# Antibody replacements against an S26 family signal peptidase

The target is an S26 family signal peptidase from a Candidatus Aenigmatarchaeota archaeon.

Target sequence: MLPLSRYRVTGRSMEPNFFDGDYVIAFSYIFNKPKIGDVIVFKKGKMFLIKRIEKAGDIKIVVTGDNSKNKFIVYKKDILGKVISRI

Starting antibody Fv, with the heavy and light chains each numbered sequentially: VH: EVQLVESGGGLIQPGGSLRLSCSASEFIFGLFPMTWVRQAPGKGLEWVSIIIFRDSTDYADSVKGRFSISRDDSRNTLYLQMNSLRAEDTAVYYCARVEGLAGDPQPGTIFEIWGQGTMVTVSS VL: QSALTQPPSASGSPGQSVTISCTGTRSNIGRYNYVSWYQQHPGKAPKLIISEVSKRPSGVPARFSGSKSGNRASLTVSGLQTEDEADYYCSSPTDSGSYVVFGTGTKVTVL

Here is the predicted structure of the unmutated complex.
Amino acid sequence: MLPLSRYRVTGRSMEPNFFDGDYVIAFSYIFNKPKIGDVIVFKKGKMFLIKRIEKAGDIKIVVTGDNSKNKFIVYKKDILGKVISRI
Amino acid sequence: EVQLVESGGGLIQPGGSLRLSCSASEFIFGLFPMTWVRQAPGKGLEWVSIIIFRDSTDYADSVKGRFSISRDDSRNTLYLQMNSLRAEDTAVYYCARVEGLAGDPQPGTIFEIWGQGTMVTVSS
Amino acid sequence: QSALTQPPSASGSPGQSVTISCTGTRSNIGRYNYVSWYQQHPGKAPKLIISEVSKRPSGVPARFSGSKSGNRASLTVSGLQTEDEADYYCSSPTDSGSYVVFGTGTKVTVL
């Protein structure tokens, strides 16, 4: 099983670091923990969002967009991976 | 160059089982969600099932509990296990590669590359 | 569940324009800007020709265009050519039941 996944970025919430139409690769947190500053893809229902970690607790993580002030609470179990590459 | 090739269709009696395969080439299979869509003879397209990531799967109500989608990323192959087959399952079954999206909330519903289809006929 | 409603057929002469409607509800087309259109020639697999309401994948001729207003999406084929004779299906994400819902299909005939 590959710990990798590929996504096309939609929307403008991660500008200027990621633009609508960018392709990214995410890598699951196997050997490390989510840290402040990581960009993550996480599941919300049937949907996937991309945001940056602002605060990292043991269970709960607070994320926000690079071009947005809206904050989300994310549980570690819902994190698909850390964005490690733009392609 | 990117190709999807379905196989495993055929004639089967009601109540029987059949396993379809979809072989992928010329792309990194494990990076993409995959879906099955079927088309009864002379009819329109009907979504059947999707596998997004690992065990994240979903099914149309008409097949839920009878069909099971799975994948083997090491063999670049998508599967559809069809059990308790009924006459209304008669269709050409297509596999398709789904565009994975992240950002604005939306389900992955863009089916970018399709296989040629394999025919399943459920008849007495 | 319920399919998106399309006219069963549409026709035009070479060089003319044909527009195909795709009508849904607030649960699908009205909610999402992710309408896709698929072209299917007889005996062949569907091919994606429009995604995200109006985007053309690489290799799709510019004569194909898409739009949406409210619960209704449209595909327009301008400068109609004989190879455009095919079945056309719309699709949309949906809140209700299914992951995606397809339209009923439209057979386009080139006269």

All structures and binding outcomes described here are computed predictions, and none has been measured.

## Heavy Q to R at position 106

With Q to R at heavy position 106, predicted affinity decreases relative to the starting design. Heavy Q106, in the CDR-H3 loop, hydrogen bonds to target T10. Arginine is longer and positively charged, so it may fit that site poorly, but the mutant cannot be placed reliably enough to tell. Glutamine stays.

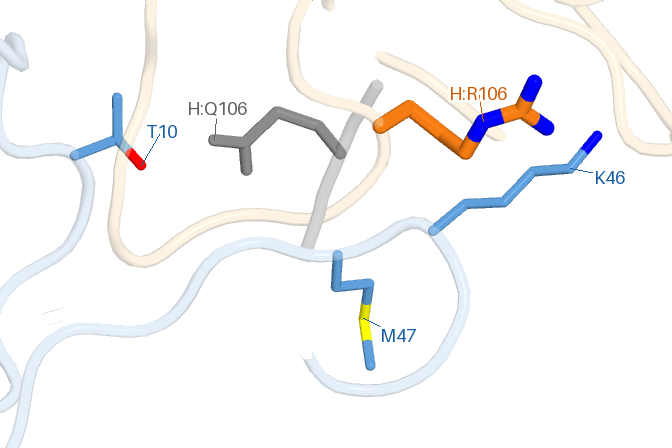
Heavy Q to R at position 106, with the old side chain in gray, the new one in orange, and target T10, K46 and M47 in blue. The close-ups each come from a single predicted structure, whose polar contacts are dashed; only those that persist from model to model count as bonds in the text.

## Heavy G to A at position 100

G to A at heavy position 100 appears beneficial to predicted binding. The glycine forms a backbone-to-backbone hydrogen bond with R8, on a target strand. Alanine keeps that bond and also rests against target Y7 and F48, suggesting that its methyl group fills a small space beside the two rings.

Nearby, heavy I52, F53 and A102 gain contacts with target K43, F48 and I50, respectively, while heavy D104 loses a backbone bond to target T10. This mutant becomes the best design so far.

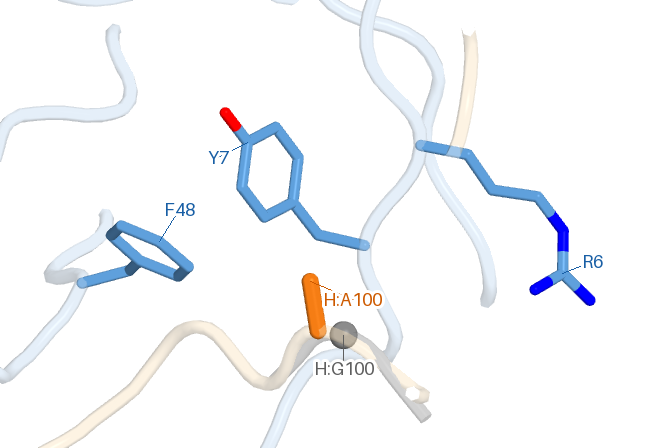
Heavy G to A at position 100, with target R6, Y7 and F48.

## Heavy R to M at position 54, D to E at 58 and G to L at 103

This mutant combines heavy R to M at position 54, D to E at 58 and G to L at 103, and is predicted to bind far more loosely than the best design so far. Beforehand, heavy R54 touches target L80 and hydrogen bonds to the backbone of target I79. Heavy D58 forms a salt bridge with target K46, and heavy G103 pairs its backbone with that of target F48.

No dependable bound structure emerges for the mutant. Leucine could crowd the close backbone approach at position 103, but the three effects cannot be separated. None of the replacements is kept.

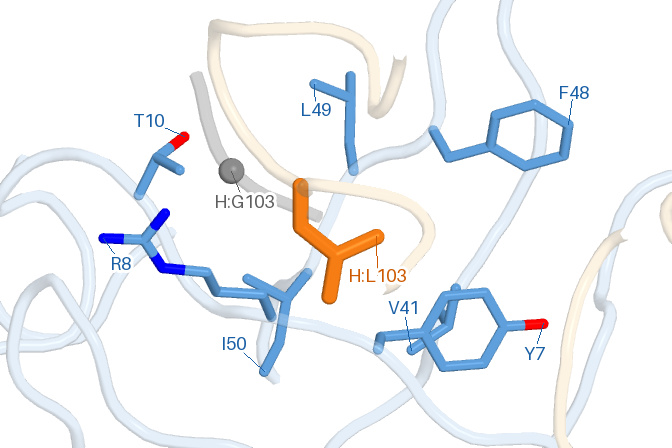
Heavy G to L at position 103, with target Y7, V41, F48 and I50.

## Heavy L to I at position 31, F to M at 53 and L to R at 101

Applied together, heavy L to I at position 31, F to M at 53 and L to R at 101 are predicted to be detrimental to binding. In CDR-H1, heavy I31 holds on to target L4 and R6 but gives up S5 and I25. In CDR-H2, heavy F53 lies against target S5, Y7, F48 and L80, whereas methionine reaches only L80.

Heavy R101 retains leucine's contacts with target R8 and T10, but brings a positive charge close to R8. Both thinner packing and repulsion could contribute, and the set is dropped.

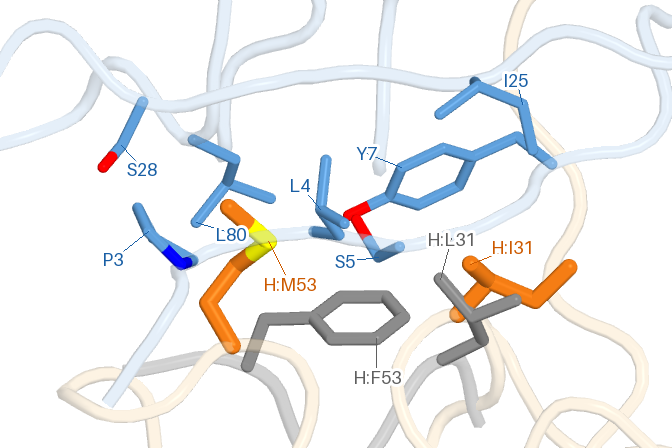
Heavy F to M at position 53 and L to I at position 31, with target L4, S5, Y7, I25 and L80.

## Heavy G to S at position 108

For G to S at heavy position 108, modelled binding is stronger than that of the best design so far. Glycine has no consistent contact with the target, and serine only grazes target F48, although heavy D104 now settles against target T10. These small changes do not fully explain the gain. Serine is less flexible than glycine and may help steady CDR-H3. The replacement is carried forward.

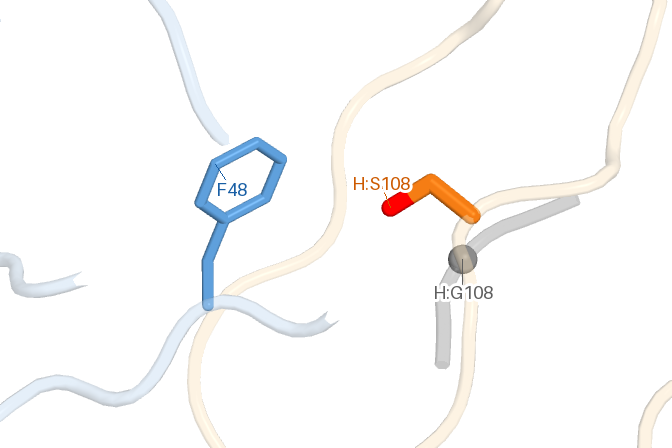
Heavy G to S at position 108, with target F48.

## Heavy F to D at position 53

With F to D at heavy position 53, computed affinity falls below that of the best design so far. The ring's contacts with target S5, Y7 and F48 give way to a contact with target M1 and a salt bridge with target K43. Heavy R54, D55 and E99 also lose interactions. The new charge pair apparently cannot make up for removing an aromatic side chain from aromatic surroundings, so phenylalanine remains.

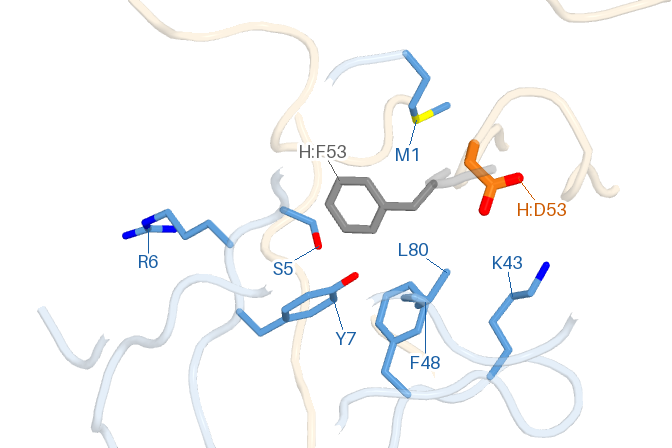
Heavy F to D at position 53, with target M1, S5, Y7, K43 and F48.

## Heavy G to I at position 103

G to I at heavy position 103 appears highly detrimental to predicted binding. Isoleucine lies against target Y7, R8, F48, L49 and I50, but its backbone bonds to target R8 and T10 in place of glycine's partner, F48. Farther away, heavy L31 loses its backbone bond to target R6, and heavy R54 loses its bond to target I79.

Making room for the side chain seems to change how the loop lines up with the target. A residue can gain contacts while the interface as a whole suffers. Glycine is retained.

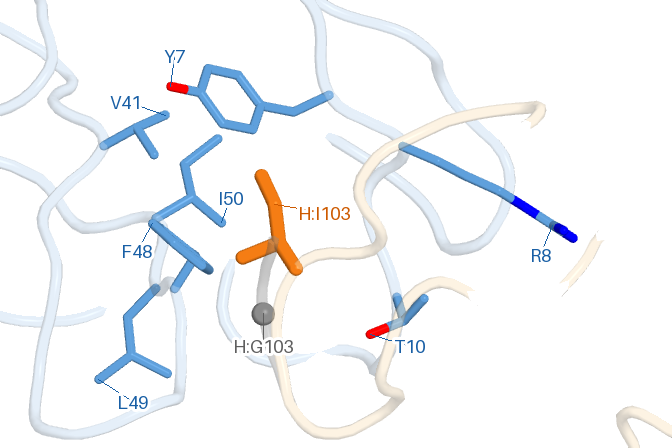
Heavy G to I at position 103, with target Y7, R8, T10, F48, L49 and I50.

## Heavy L to V at position 31, heavy D to F at 104 and light Y to D at 99

Here heavy L to V at position 31 joins heavy D to F at 104 and light Y to D at 99, giving a much looser predicted binder than the best design so far. The original heavy L31 lies along target L4, S5 and R6 and reaches I25. Heavy D104 touches and hydrogen bonds to target T10, and light Y99 leans on target K46.

The mutant's placement is too uncertain to show what survives. Disturbing three contact sites at once may explain the loss, but no single replacement can be blamed. All are discarded.

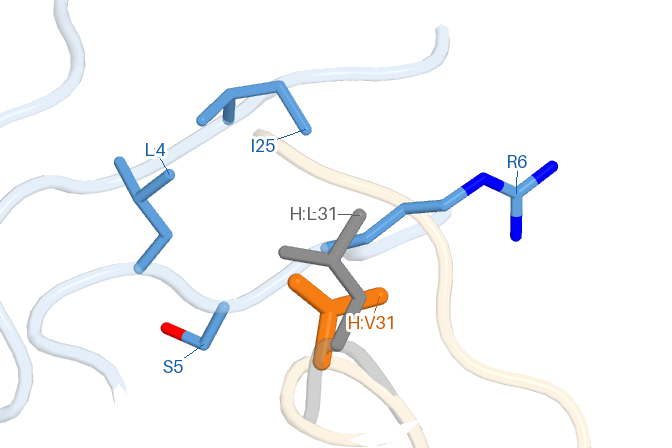
Heavy L to V at position 31, laid onto the earlier design's pose, with target L4, S5, R6 and I25.

## Heavy G to V at position 103

On its own, G to V at heavy position 103 is predicted to be very damaging to binding. Like isoleucine, valine adds nonpolar contacts and trades the backbone bond with target F48 for bonds with target R8 and T10. The antibody shifts on the target, and target R6 loses both its backbone bond to heavy L31 and its contact with heavy F32. Even this smaller branched side chain seems too bulky for the original arrangement, and glycine stays.

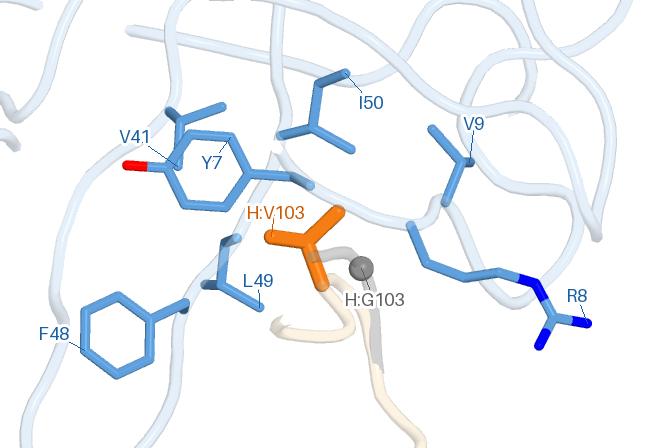
Heavy G to V at position 103, with target Y7, R8, V9, F48, L49 and I50.

## Heavy D to G at position 55, A to V at 102 and S to I at 108

For heavy D to G at position 55, A to V at 102 and S to I at 108, modelled binding is weaker than that of the best design so far. Heavy G55 keeps only a trace of aspartate's contact with target M1. Heavy V102 preserves alanine's backbone bonds to target R8 and T10 and extends its packing to target V9 and L49, while heavy I108 presses against target F48.

Heavy D104, however, loses its hold on target T10. Extra bulk may displace that part of the loop, though the cause is not isolated. These replacements are left behind.

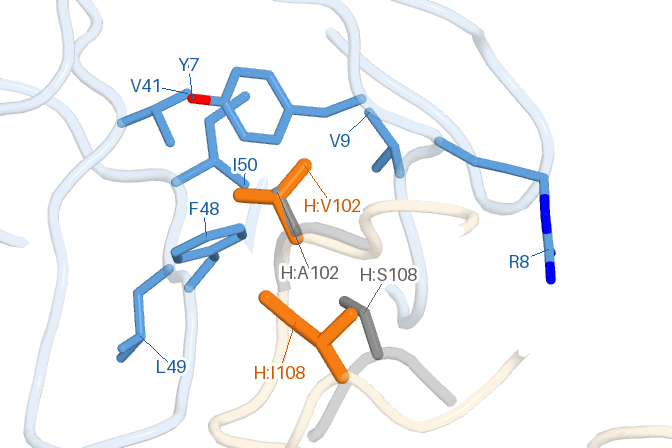
Heavy A to V at position 102 and S to I at position 108, with target Y7, V9, F48 and L49.

## Heavy I to L at position 52, R to G at 54 and E to T at 99

With heavy I to L at position 52, R to G at 54 and E to T at 99, predicted affinity increases over the best design so far. Heavy L52 maintains the contact with target F48 and adds target K46. Heavy G54 gives up arginine's interactions with target I79 and L80, and its backbone hydrogen bonds to target K43. Heavy T99 still touches target R8, but lacks glutamate's salt bridge to it and hydrogen bond to target Y23. Heavy D55 also leaves target M1.

Better leucine packing, or less positive charge near the target's lysines, might outweigh those losses. The credit belongs to the combination, and all three are carried forward.

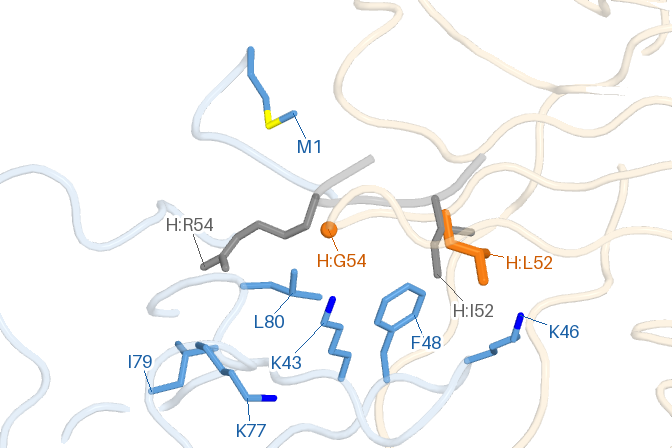
Heavy R to G at position 54 and I to L at position 52, with target K43, K46, F48, I79 and L80.

## Heavy A to W at position 100

A to W at heavy position 100 appears severely detrimental to modelled binding. Alanine sits against target Y7 and F48 with its backbone bonded to target R8. The tryptophan mutant has no trustworthy bound arrangement, but a space that suits a methyl group is probably too small for a double ring. Alanine is kept.

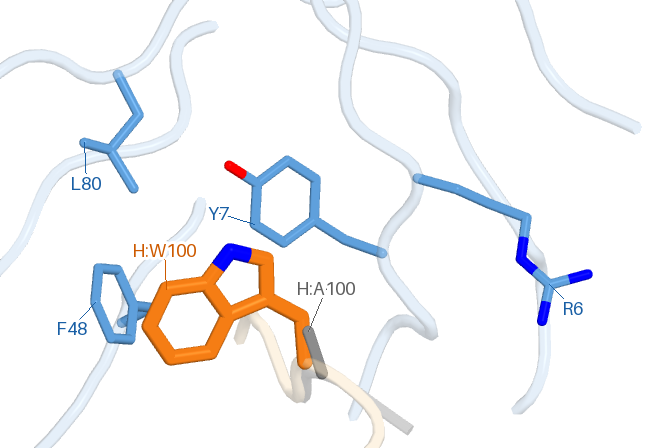
Heavy A to W at position 100, with target R6, Y7, F48 and L80.

## Heavy G to S at position 30

The replacement G to S at heavy position 30 gives a binder expected to be about as tight as the best design so far. Glycine brushes target L2 and L4, while serine makes a fuller contact with L2 alone. This contact near the end of the target chain seems to add little, and the replacement is not adopted.

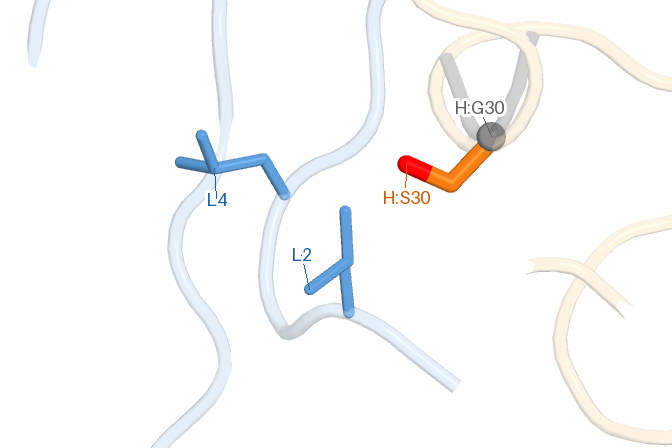
Heavy G to S at position 30, with target L2 and L4.

## Heavy A to P at position 100

Applied to the best design so far, A to P at heavy position 100 is predicted to harm binding. Proline keeps the backbone bond with target R8 and the contact with Y7, but touches target R6 in place of F48. Heavy D104 gains a contact with target G11. Meanwhile, heavy L31 loses its backbone bond to target R6, and heavy F32 and T99 part from target R6 and R8, respectively.

Proline's ring restricts the backbone, which may unsettle these neighbouring interactions. Alanine remains.

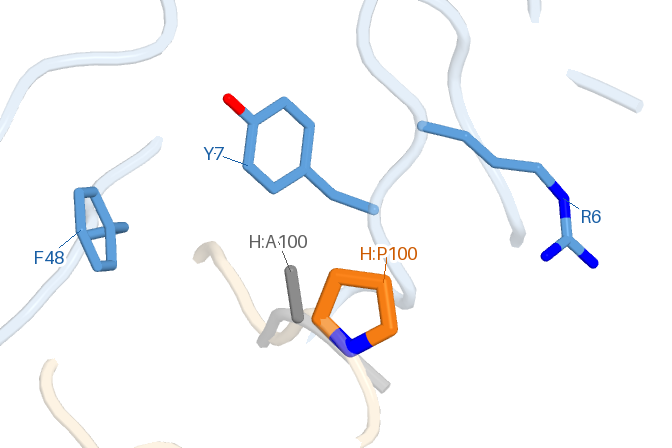
Heavy A to P at position 100, with target R6, Y7 and F48.

## Light K to N at position 55

For K to N at light position 55, computed binding is on par with the best design so far. This CDR-L2 lysine forms a salt bridge with target D20 but also sits near the positive target R8. Asparagine makes no lasting contact, so an attraction and a repulsion disappear together and may roughly cancel. Lysine stays.

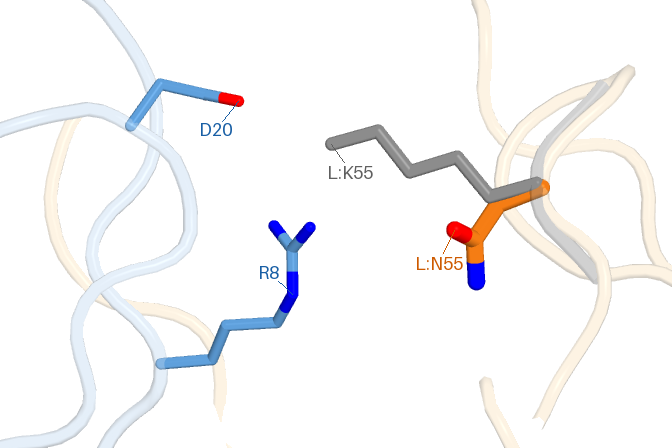
Light K to N at position 55, with target R8 and D20.

## Heavy F to I at position 32

With F to I at heavy position 32, predicted affinity drops far below that of the best design so far. Phenylalanine lies against target R6, and an aromatic face is a good partner for arginine's flat, charged end. Isoleucine fails to engage the target. Heavy L31 also loses its packing and backbone bond with target R6, and light Y99 loses a hydrogen bond to the backbone of target K46.

Target R6 instead meets heavy F29 and forms a salt bridge with heavy E112, close to the positive heavy R97. The ring probably helps hold R6 in a favorable position, and it is retained.

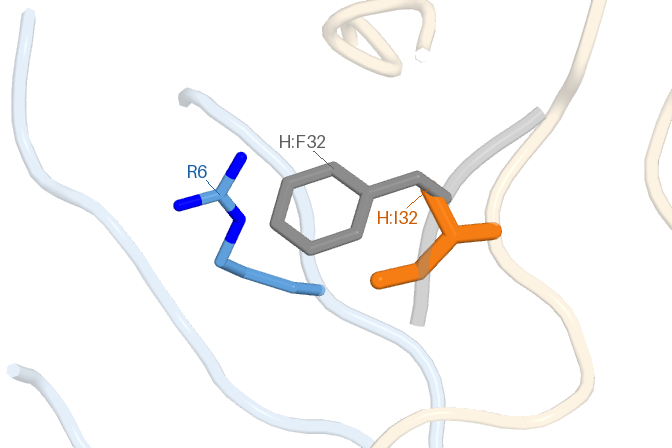
Heavy F to I at position 32, with target R6.

## Light E to Q at position 52

E to Q at light position 52 appears largely inconsequential for predicted binding. A salt bridge with target R8 becomes a hydrogen bond to the same residue. The two side chains have nearly the same shape, so a polar partner may be enough here even without the charge. The design keeps glutamate.

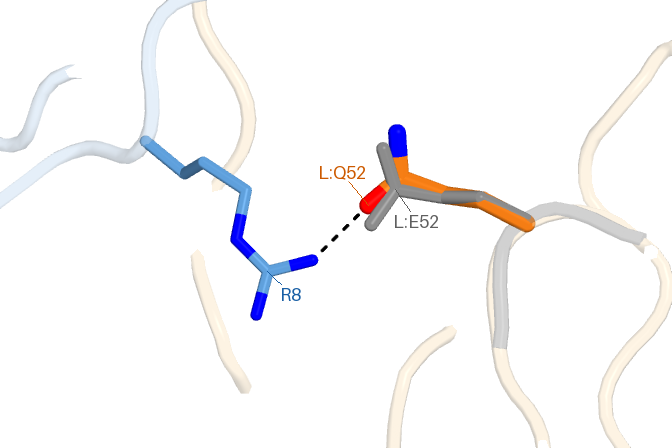
Light E to Q at position 52, with target R8.

## Heavy A to E at position 100

The mutant with A to E at heavy position 100 is predicted to be a far looser binder than the best design so far. Alanine's contacts are with target Y7, F48 and the backbone of R8, while glutamate's cannot be assigned with confidence. Fitting a longer, charged group beside those rings would probably crowd them and strip water from the charge. The replacement is rejected.

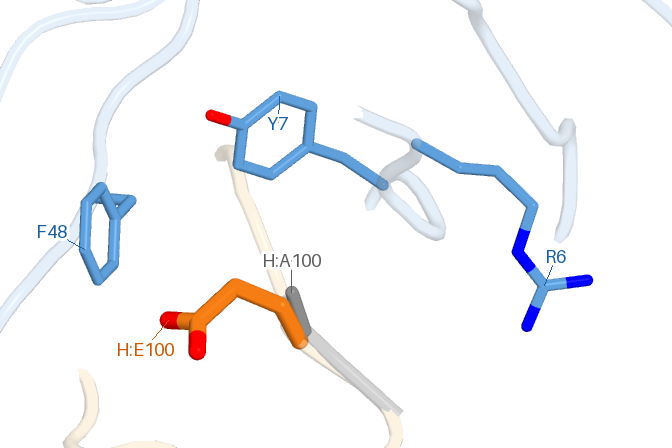
Heavy A to E at position 100, with target R6, Y7 and F48.

## The best design overall

The best design carries five heavy chain replacements: I to L at position 52, R to G at 54, E to T at 99, G to A at 100 and G to S at 108. It is predicted to bind far better than the starting design, and its interface is modelled with confidence.

Final sequence: VH: EVQLVESGGGLIQPGGSLRLSCSASEFIFGLFPMTWVRQAPGKGLEWVSIILFGDSTDYADSVKGRFSISRDDSRNTLYLQMNSLRAEDTAVYYCARVTALAGDPQPSTIFEIWGQGTMVTVSS VL: QSALTQPPSASGSPGQSVTISCTGTRSNIGRYNYVSWYQQHPGKAPKLIISEVSKRPSGVPARFSGSKSGNRASLTVSGLQTEDEADYYCSSPTDSGSYVVFGTGTKVTVL

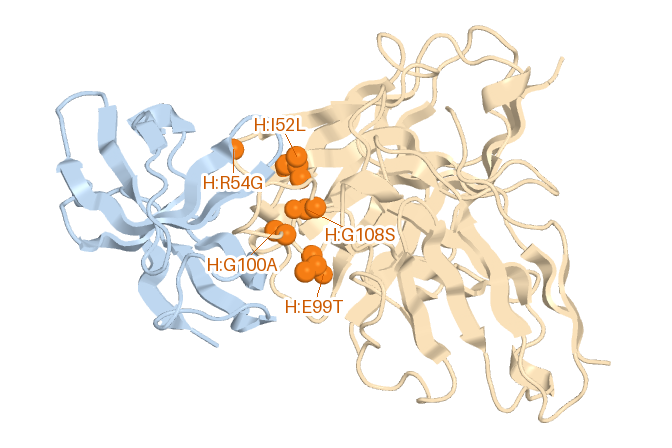
The whole final complex, with the target in pale blue, the binder in pale orange and the side chains that differ from the start as orange spheres.

## What this target wants from a binder

The predictions favor a CDR-H3 that comes close enough to pair backbones with the target: heavy A100, A102 and D104 with the target strand bearing R8 and T10, and heavy G103 with target F48. Small residues suit this approach. Alanine fares best of those tried at heavy 100, and glycine at heavy 103. Serine is preferred to glycine at heavy 108, perhaps through loop shape.

Around that loop, the predictions favor aromatic rings at heavy 32, against target R6, and heavy 53, against target Y7 and F48. Leucines at heavy 31, 52 and 101 supply further packing, and heavy D58 and light Y99 hold target K46. These residues, like heavy G54 and T99, are compared only in combinations, so their individual value is less certain.

The changes to avoid are bulk, negative charge or proline at heavy 100, branched side chains at heavy 103, and loss of either phenylalanine ring. Arginine is also disfavored in place of glutamine at heavy 106. Heavy 30 and light 52 and 55 accept the neutral polar replacements tried with little change in predicted binding.